The target is 8-oxo-dGTP diphosphatase from Gammaproteobacteria.

Target sequence: MKKSINVAAAIIYVDGQFLLSKRKAEQHQGNKWEFPGGKIDGEESVEQALVRELKEELGITVNQQQPFISLEFEYPEKHVSLHFQLVTQFMGQESGKEGQLVQWFNHDEIQTLEFPDANLPVLEKIKTLR

Starting minibinder: DILERLEAAVDDIVEEFREENGVSATYEAEEEDDGSIRVSFTIDFDEDVDIEDLEDALTALLIRYFLQ

Folding the sequences together gives this model.
């Protein structure tokens, strides 16, 4: 049976601004900015996983999300999917529930931030949101 | 270019995979009609090697590069 790993990540974009969290210094590529998210558990949909992850990490309840870009990695006996979802509406007051720094950035600011190199394709597509 | 940036990252992953495992991997990347990007790996391995172990190693690198 082909093994499958699925990850959901959020591009939170409200009123022309992006909400990001900062990796802790001891993580791989620490002190860089990242999109919040995590692995999809059990029988969750991508959307359900994102709601769960953002509640846990930021204390918010996602109201609207949609597919933005998916990266699909195919092997003969394994499949890995990274689902980036555009989140355009949520309820609640965001905060770093795990002690991480969270911050809003506009379009110009987000392009100046340090991200892990692998996230650069997503940053390129973000330019289309203007 | 989104595809070009992704390929640069995957090139780094494949090179590290070769260095750690002594086995080459190649890939083809293609943007799909729905805007997703599919990366298909071909792993060059000896028939005496368990491909599942190699795929697990490549997946661990992917996760490190994108998620950690």
């Amino acid at each position: 049976m082909k093994k499958s790993i699925n990850v959901a990540a959020a591009i939170i974009y409200v009123d022309g601004q992006f909400l990001l969290s900062k990796r802790k210094a001891e993580q791989h590529q620490g002190n860089k900015w990242e999109f919040p998210g995590g692995k999809i558990d059990g029988e969750e949909s991508v959307e359900q996983a994102l709601v769960r992850e953002l509640k846990e990490e930021l204390g918010i309840t996602v109201n609207q999300q949609q597919p933005f870009i998916s990266l699909e990695f195919e092997y003969p006996e394994k499949h890995v999917s990274l689902h980036f979802q555009l989140v355009t509406q949520f309820m609640g007051q965001e905060s770093g529930k795990e002690g991480q720094l969270v911050q809003w950035f506009n379009h110009d600011e987000i392009q100046t931030l340090e991200f892990p190199d692998a996230n650069l394709p997503v940053l390129e597509k973000i330019k289309t949101l203007r | 270019d989104i595809l070009e940036r992704l390929e640069a990252a995957v090139d780094d992953i494949v090179e590290e995979f070769r260095e750690e495992n002594g086995v080459s991997a190649t890939y083809e990347a293609e943007e799909e009609d729905d805007g997703s990007i599919r990366v298909s790996f071909t792993i060059d391995f000896d028939e005496d090697v368990d491909i599942e172990d190699l795929e697990d190693a490549l997946t661990a690198l992917l996760i490190r590069y994108f998620l950690q």

Every structure and binding effect described here is predicted by computer rather than measured.

## Design 1

Q: What happens when the binder takes V39H in strand 2, with T59W and L62W in helix 2?

A: The predicted loss is large, and the starting design remains the reference. The original side chains lie against the target's F73 and Y75, whereas the variant cannot be placed reliably. Three larger rings may overcrowd this aromatic patch.

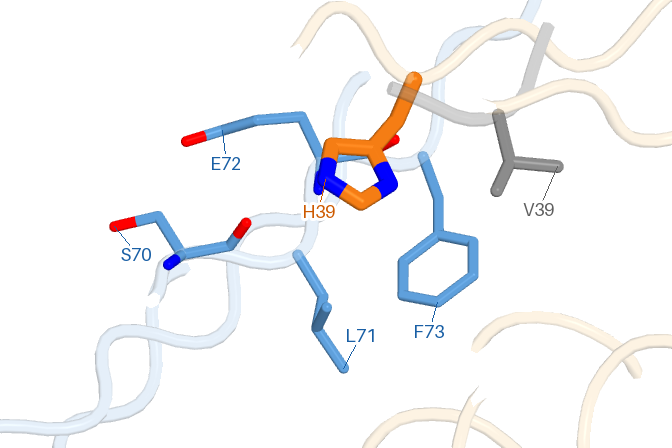
V39H laid onto the earlier pose, with the old side chain gray, the new one orange and target S70, L71, E72 and F73 blue. The close-ups each come from a single predicted structure, whose polar contacts are dashed; the text goes by what most predictions agree on, which may be fewer bonds.

## Design 2

Q: How does I2V in helix 1 fare with E55D and I63P in helix 2?

A: Predicted binding is about the same, so the reference stays. In an altered pose, V2 touches target T128 instead of P121, E124 and K125. The shorter D55 trades packing around target Y75 for a salt bridge to K78. Position 63 hardly meets the target either way.

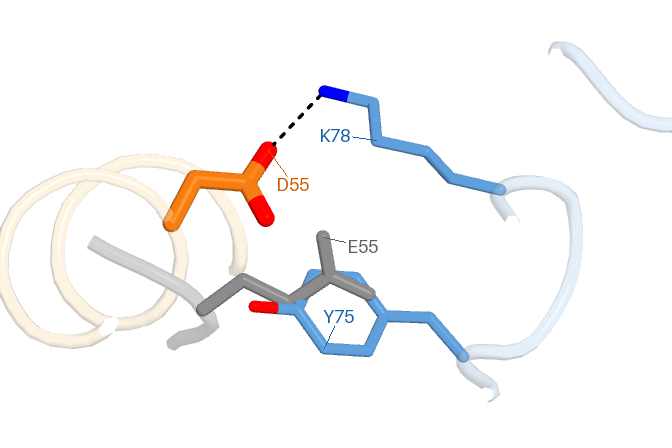
E55D near target Y75 and K78, with the old binder laid onto the new pose.

## Design 3

Q: What does I2K do alone?

A: The predicted effect is neutral, and the substitution is not kept. Lysine still rests on target P121 and E124, exchanging K125 for I69. Its long carbon chain probably stands in for isoleucine.

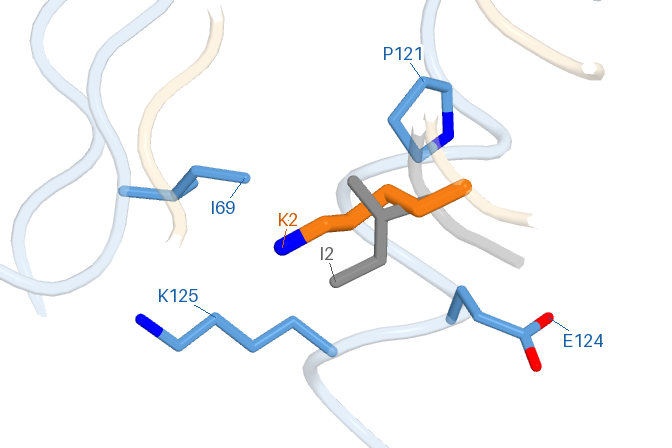
I2K beside target I69, P121, E124 and K125.

## Design 4

Q: What follows from L6M in helix 1, plus E55R and T59V?

A: The modelled interface deteriorates sharply. M6 keeps the same target partners, L71 and P121. R55 forms a salt bridge with target E77 but loses glutamate's hydrogen bonds to the backbone of that loop, while V59 lacks the hydroxyl that bonds to target Y75. Either loss could matter.

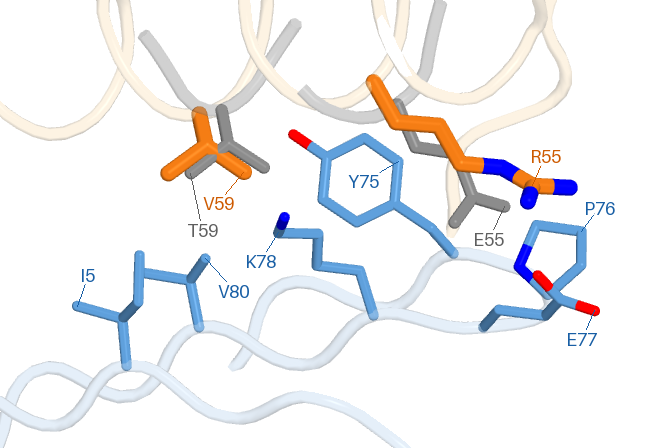
E55R and T59V among target Y75, P76, E77, K78 and V80.

## Design 5

Q: And if E55R comes with I2L and, in strand 2, R38P?

A: This design is far less likely to bind, by the model. R55 again pairs with target E77, but the binder's E52 now lies near that like charge. Proline removes R38's salt bridge to target E74 and may distort the binder strand that pairs with the target's. L2 touches target I69 and P121.

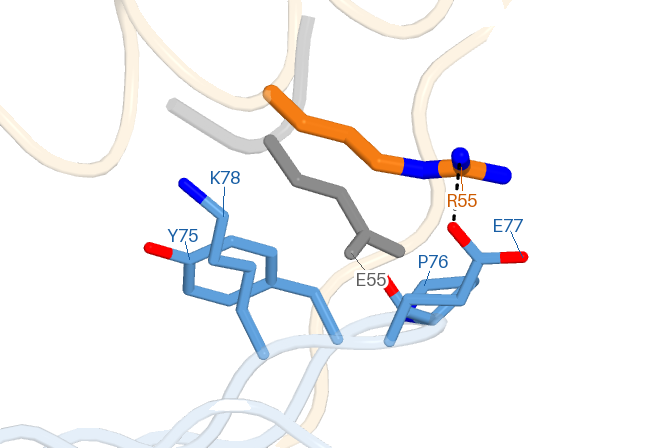
E55R beside target Y75, P76, E77 and K78.

## Design 6

Q: What is the effect of R5L in helix 1?

A: The predicted effect is positive, and this becomes the reference. Leucine gives up a salt bridge to target E124 but packs against that residue, as well as L120 and P121. A compact nonpolar side chain seems to suit this largely hydrophobic spot on the target helix.

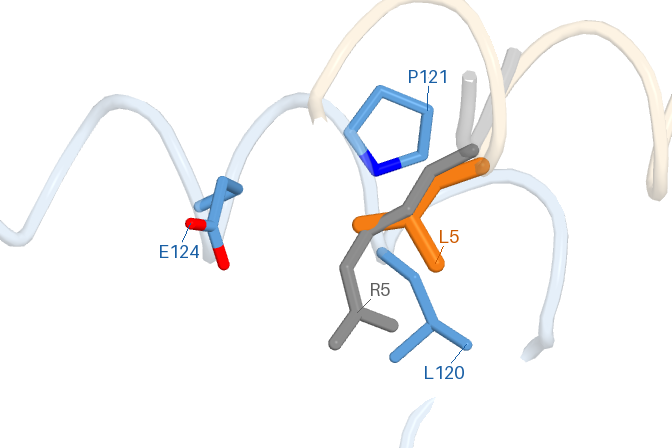
R5L against target L120, P121 and E124.

## Design 7

Q: How does helix 2 respond to E55F, R64E and Y65F?

A: The result is a large predicted loss. E64 and F65 both stay against target H28, and E64's backbone gains a hydrogen bond to R23. F55 still touches target Y75 but cannot reproduce glutamate's bonds to the backbone of E77 and K78, one plausible cause.

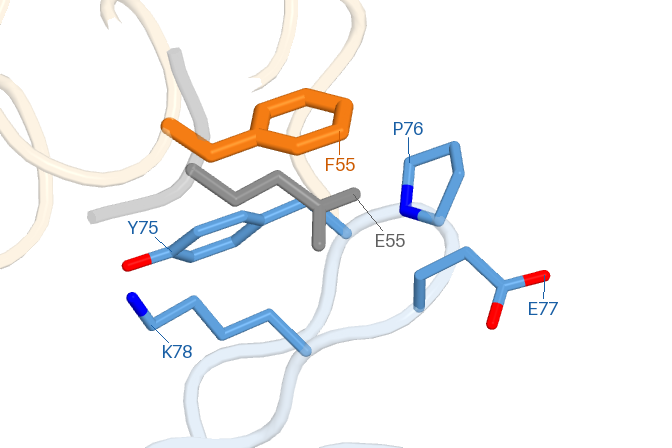
E55F near target Y75, P76, E77 and K78.

## Design 8

Q: What comes of L5F and L6F together with Y65N?

A: The predicted effect is strongly negative. F5 loses target L120, F6 adds F73, and the binder's I2 comes off target P121, suggesting that two rings fit helix 1 poorly. N65 leaves target H28 and only brushes P116, A118 and N119.

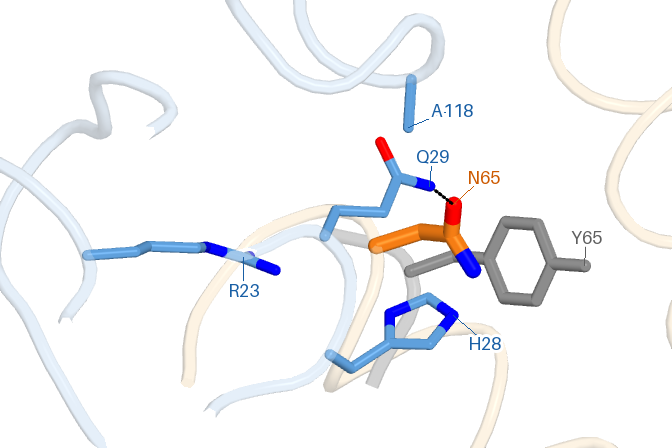
Y65N with target R23, H28, Q29 and A118.

## Design 9

Q: What if Y65N instead joins R64S and, at the binder's C-terminus, Q68N?

A: The modelled interface improves, and all three enter the reference. Where R64 and Y65 simply lean on target H28, S64 hydrogen-bonds to H28 and R23, and N65 to Q29. N68 swaps a bond to target R23 for bonds to Q27 and E34. Short polar side chains appear to match this polar region, though none can be credited alone.

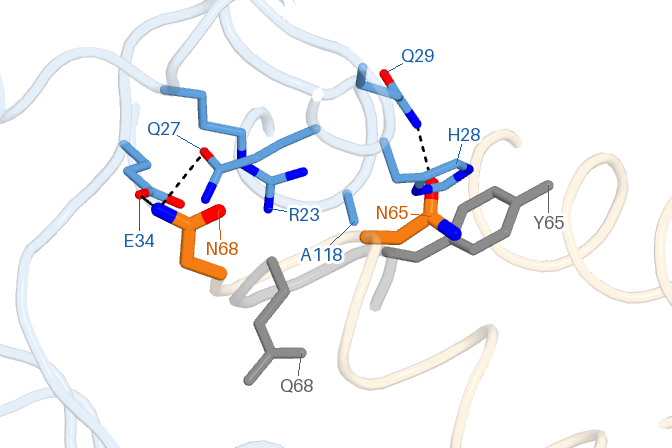
Y65N and Q68N among target R23, Q27, H28, Q29 and E34.

## Design 10

Q: What does L67I do in the binder's tail?

A: Predicted binding hardly moves, and the reference stands. Isoleucine keeps target V7, touches G38 instead of G37, and bonds through its backbone to R23. The two isomers seem to fill this space similarly.

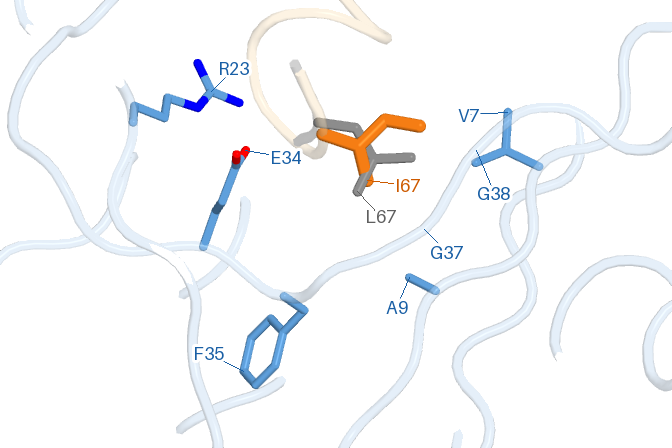
L67I near target V7, R23, G37 and G38.

## Design 11

Q: How does L67I fare alongside L6M and, in strand 2, S40D?

A: Together they bring a predicted gain and form the new reference. M6 reaches target F73 in addition to L71 and P121, and I67 adds G38 to V7 and G37. D40, like serine, only grazes target E74. The binder's N65 also settles against target P116, A118 and N119, so several small packing changes may add up.

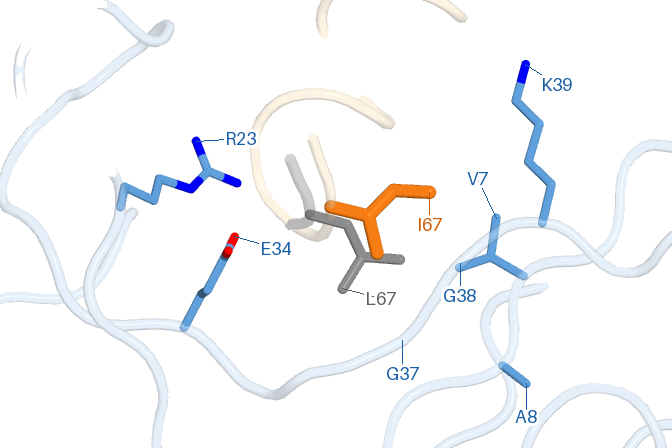
L67I beside target V7, G37, G38 and K39.

## Design 12

Q: What happens with T59I in helix 2?

A: There is no clear predicted change, so T59 stays. Isoleucine gives up the hydrogen bond to target Y75 and packs against Y75, K78 and V80. The added nonpolar contact may offset the missing bond.

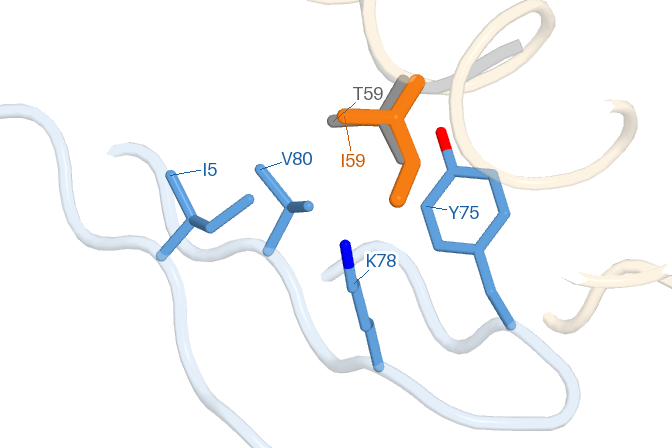
T59I among target I5, Y75, K78 and V80.

## Design 13

Q: What do I2E, N65F and the strand 2 substitution S36H do together?

A: The modelled interface deteriorates markedly. E2 loses target K125, and H36 adds E72 to its contact with S70. F65 rests on target H28, abandoning asparagine's bonds to Q29 and N119 and its packing against P116 and A118. Losing that network is a likely contributor.

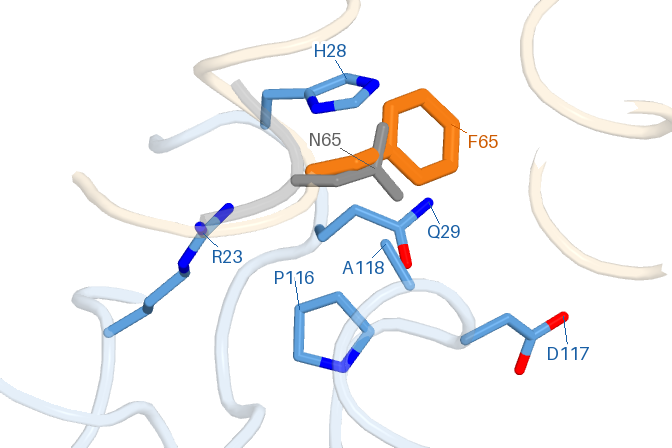
N65F with target H28, Q29, P116 and A118.

## Design 14

Q: What about S36T, with I51Q and E52D in helix 2?

A: By the model, this design is about as likely to bind as the reference, which is retained. T36 adds contact with target E72. Positions 51 and 52 start with no consistent partner; Q51 now skims target P76 and E77, and D52 forms a salt bridge with K3, without evident benefit.

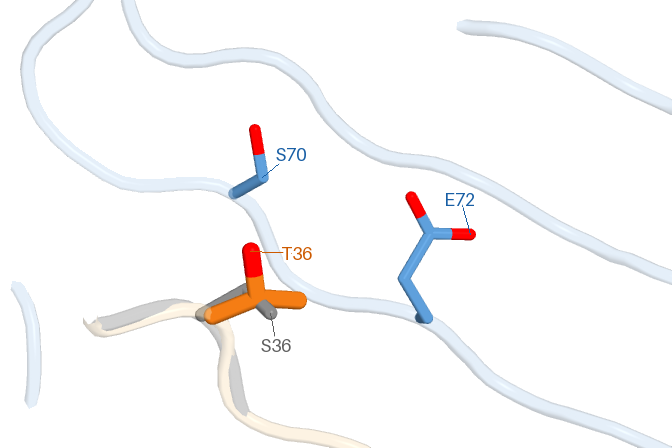
S36T beside target S70 and E72.

## Design 15

Q: How do E52D and T59I fare with F45P in a binder loop?

A: The predicted effect is negligible, and none is kept. Position 45 has no lasting target contact before or after, and D52 scarcely reaches target E77. I59 again trades a hydrogen bond for packing, here extending to target I5.

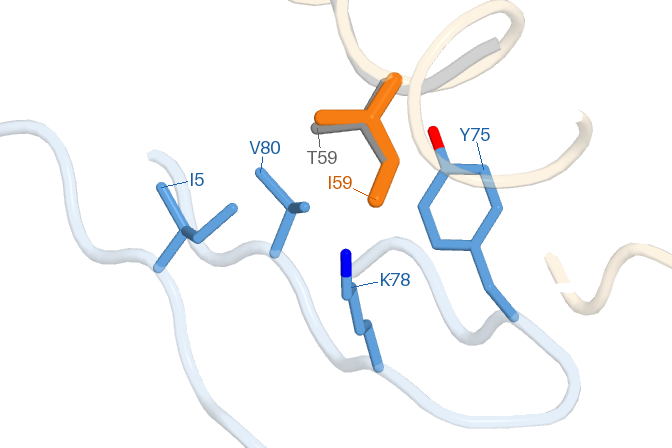
T59I near target I5, Y75, K78 and V80.

## Design 16

Q: What results from T59I with I2P and M6L?

A: Predicted binding stays level, leaving the reference in place. P2 keeps isoleucine's target partners, L6 loses target L71, and I59 spreads over target I5, Y75, K78 and V80. Small gains and losses may cancel.

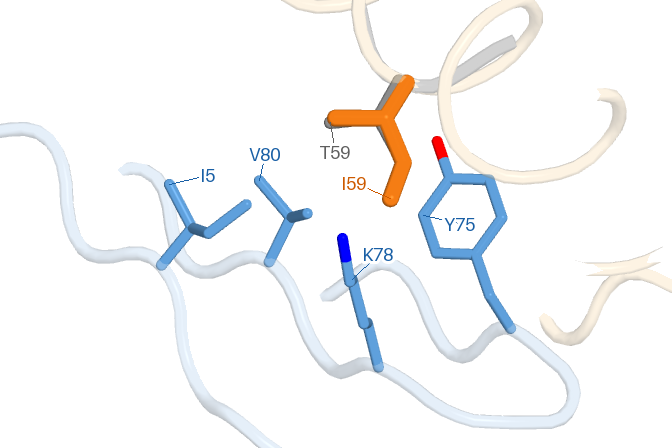
T59I against target I5, Y75, K78 and V80.

## What the target wants

Design 11 is the best overall, a large predicted gain over the start. It carries R5L, L6M, S40D, R64S, Y65N, L67I and Q68N.

Final sequence: DILELMEAAVDDIVEEFREENGVSATYEAEEEDDGSIRVDFTIDFDEDVDIEDLEDALTALLISNFIN

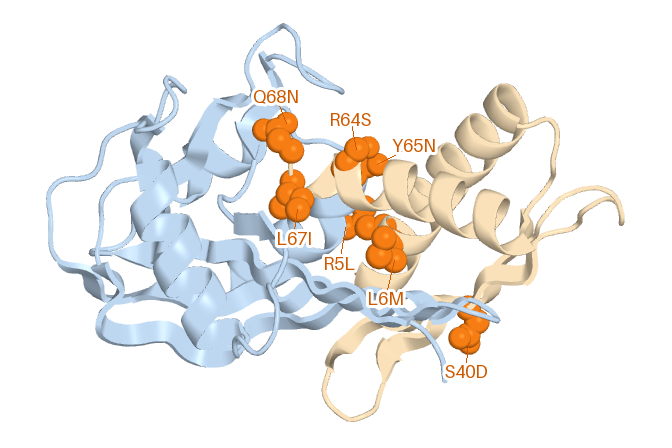
The final complex, with the target pale blue, the binder pale orange and side chains that differ from the start as orange spheres.

The predictions favor a binder whose I37, V39 and F41 pair backbone to backbone with target S70, E72 and E74. Hydrophobic side chains, including M6, F41, L58, L62 and F66, cover the target's L71, F73 and Y75. Leucine is preferred to arginine at binder position 5, against target L120 and P121.

At the binder's C-terminal end, the predictions favor short hydrogen-bonding side chains at 64, 65 and 68 as a set, facing target Q27, H28, Q29 and E34, with an aliphatic residue at 67 against target V7. Binder position 59 accepts threonine or isoleucine, and position 2 tolerates several side chains. Position 55 seems best left acidic, near target K78.

The choices to avoid appear only in combinations, so their individual blame is uncertain: bulky rings at binder positions 39, 59 and 62, phenylalanine at 5, 6 or 65, arginine or phenylalanine at 55, and proline in the pairing strand all accompany large predicted losses.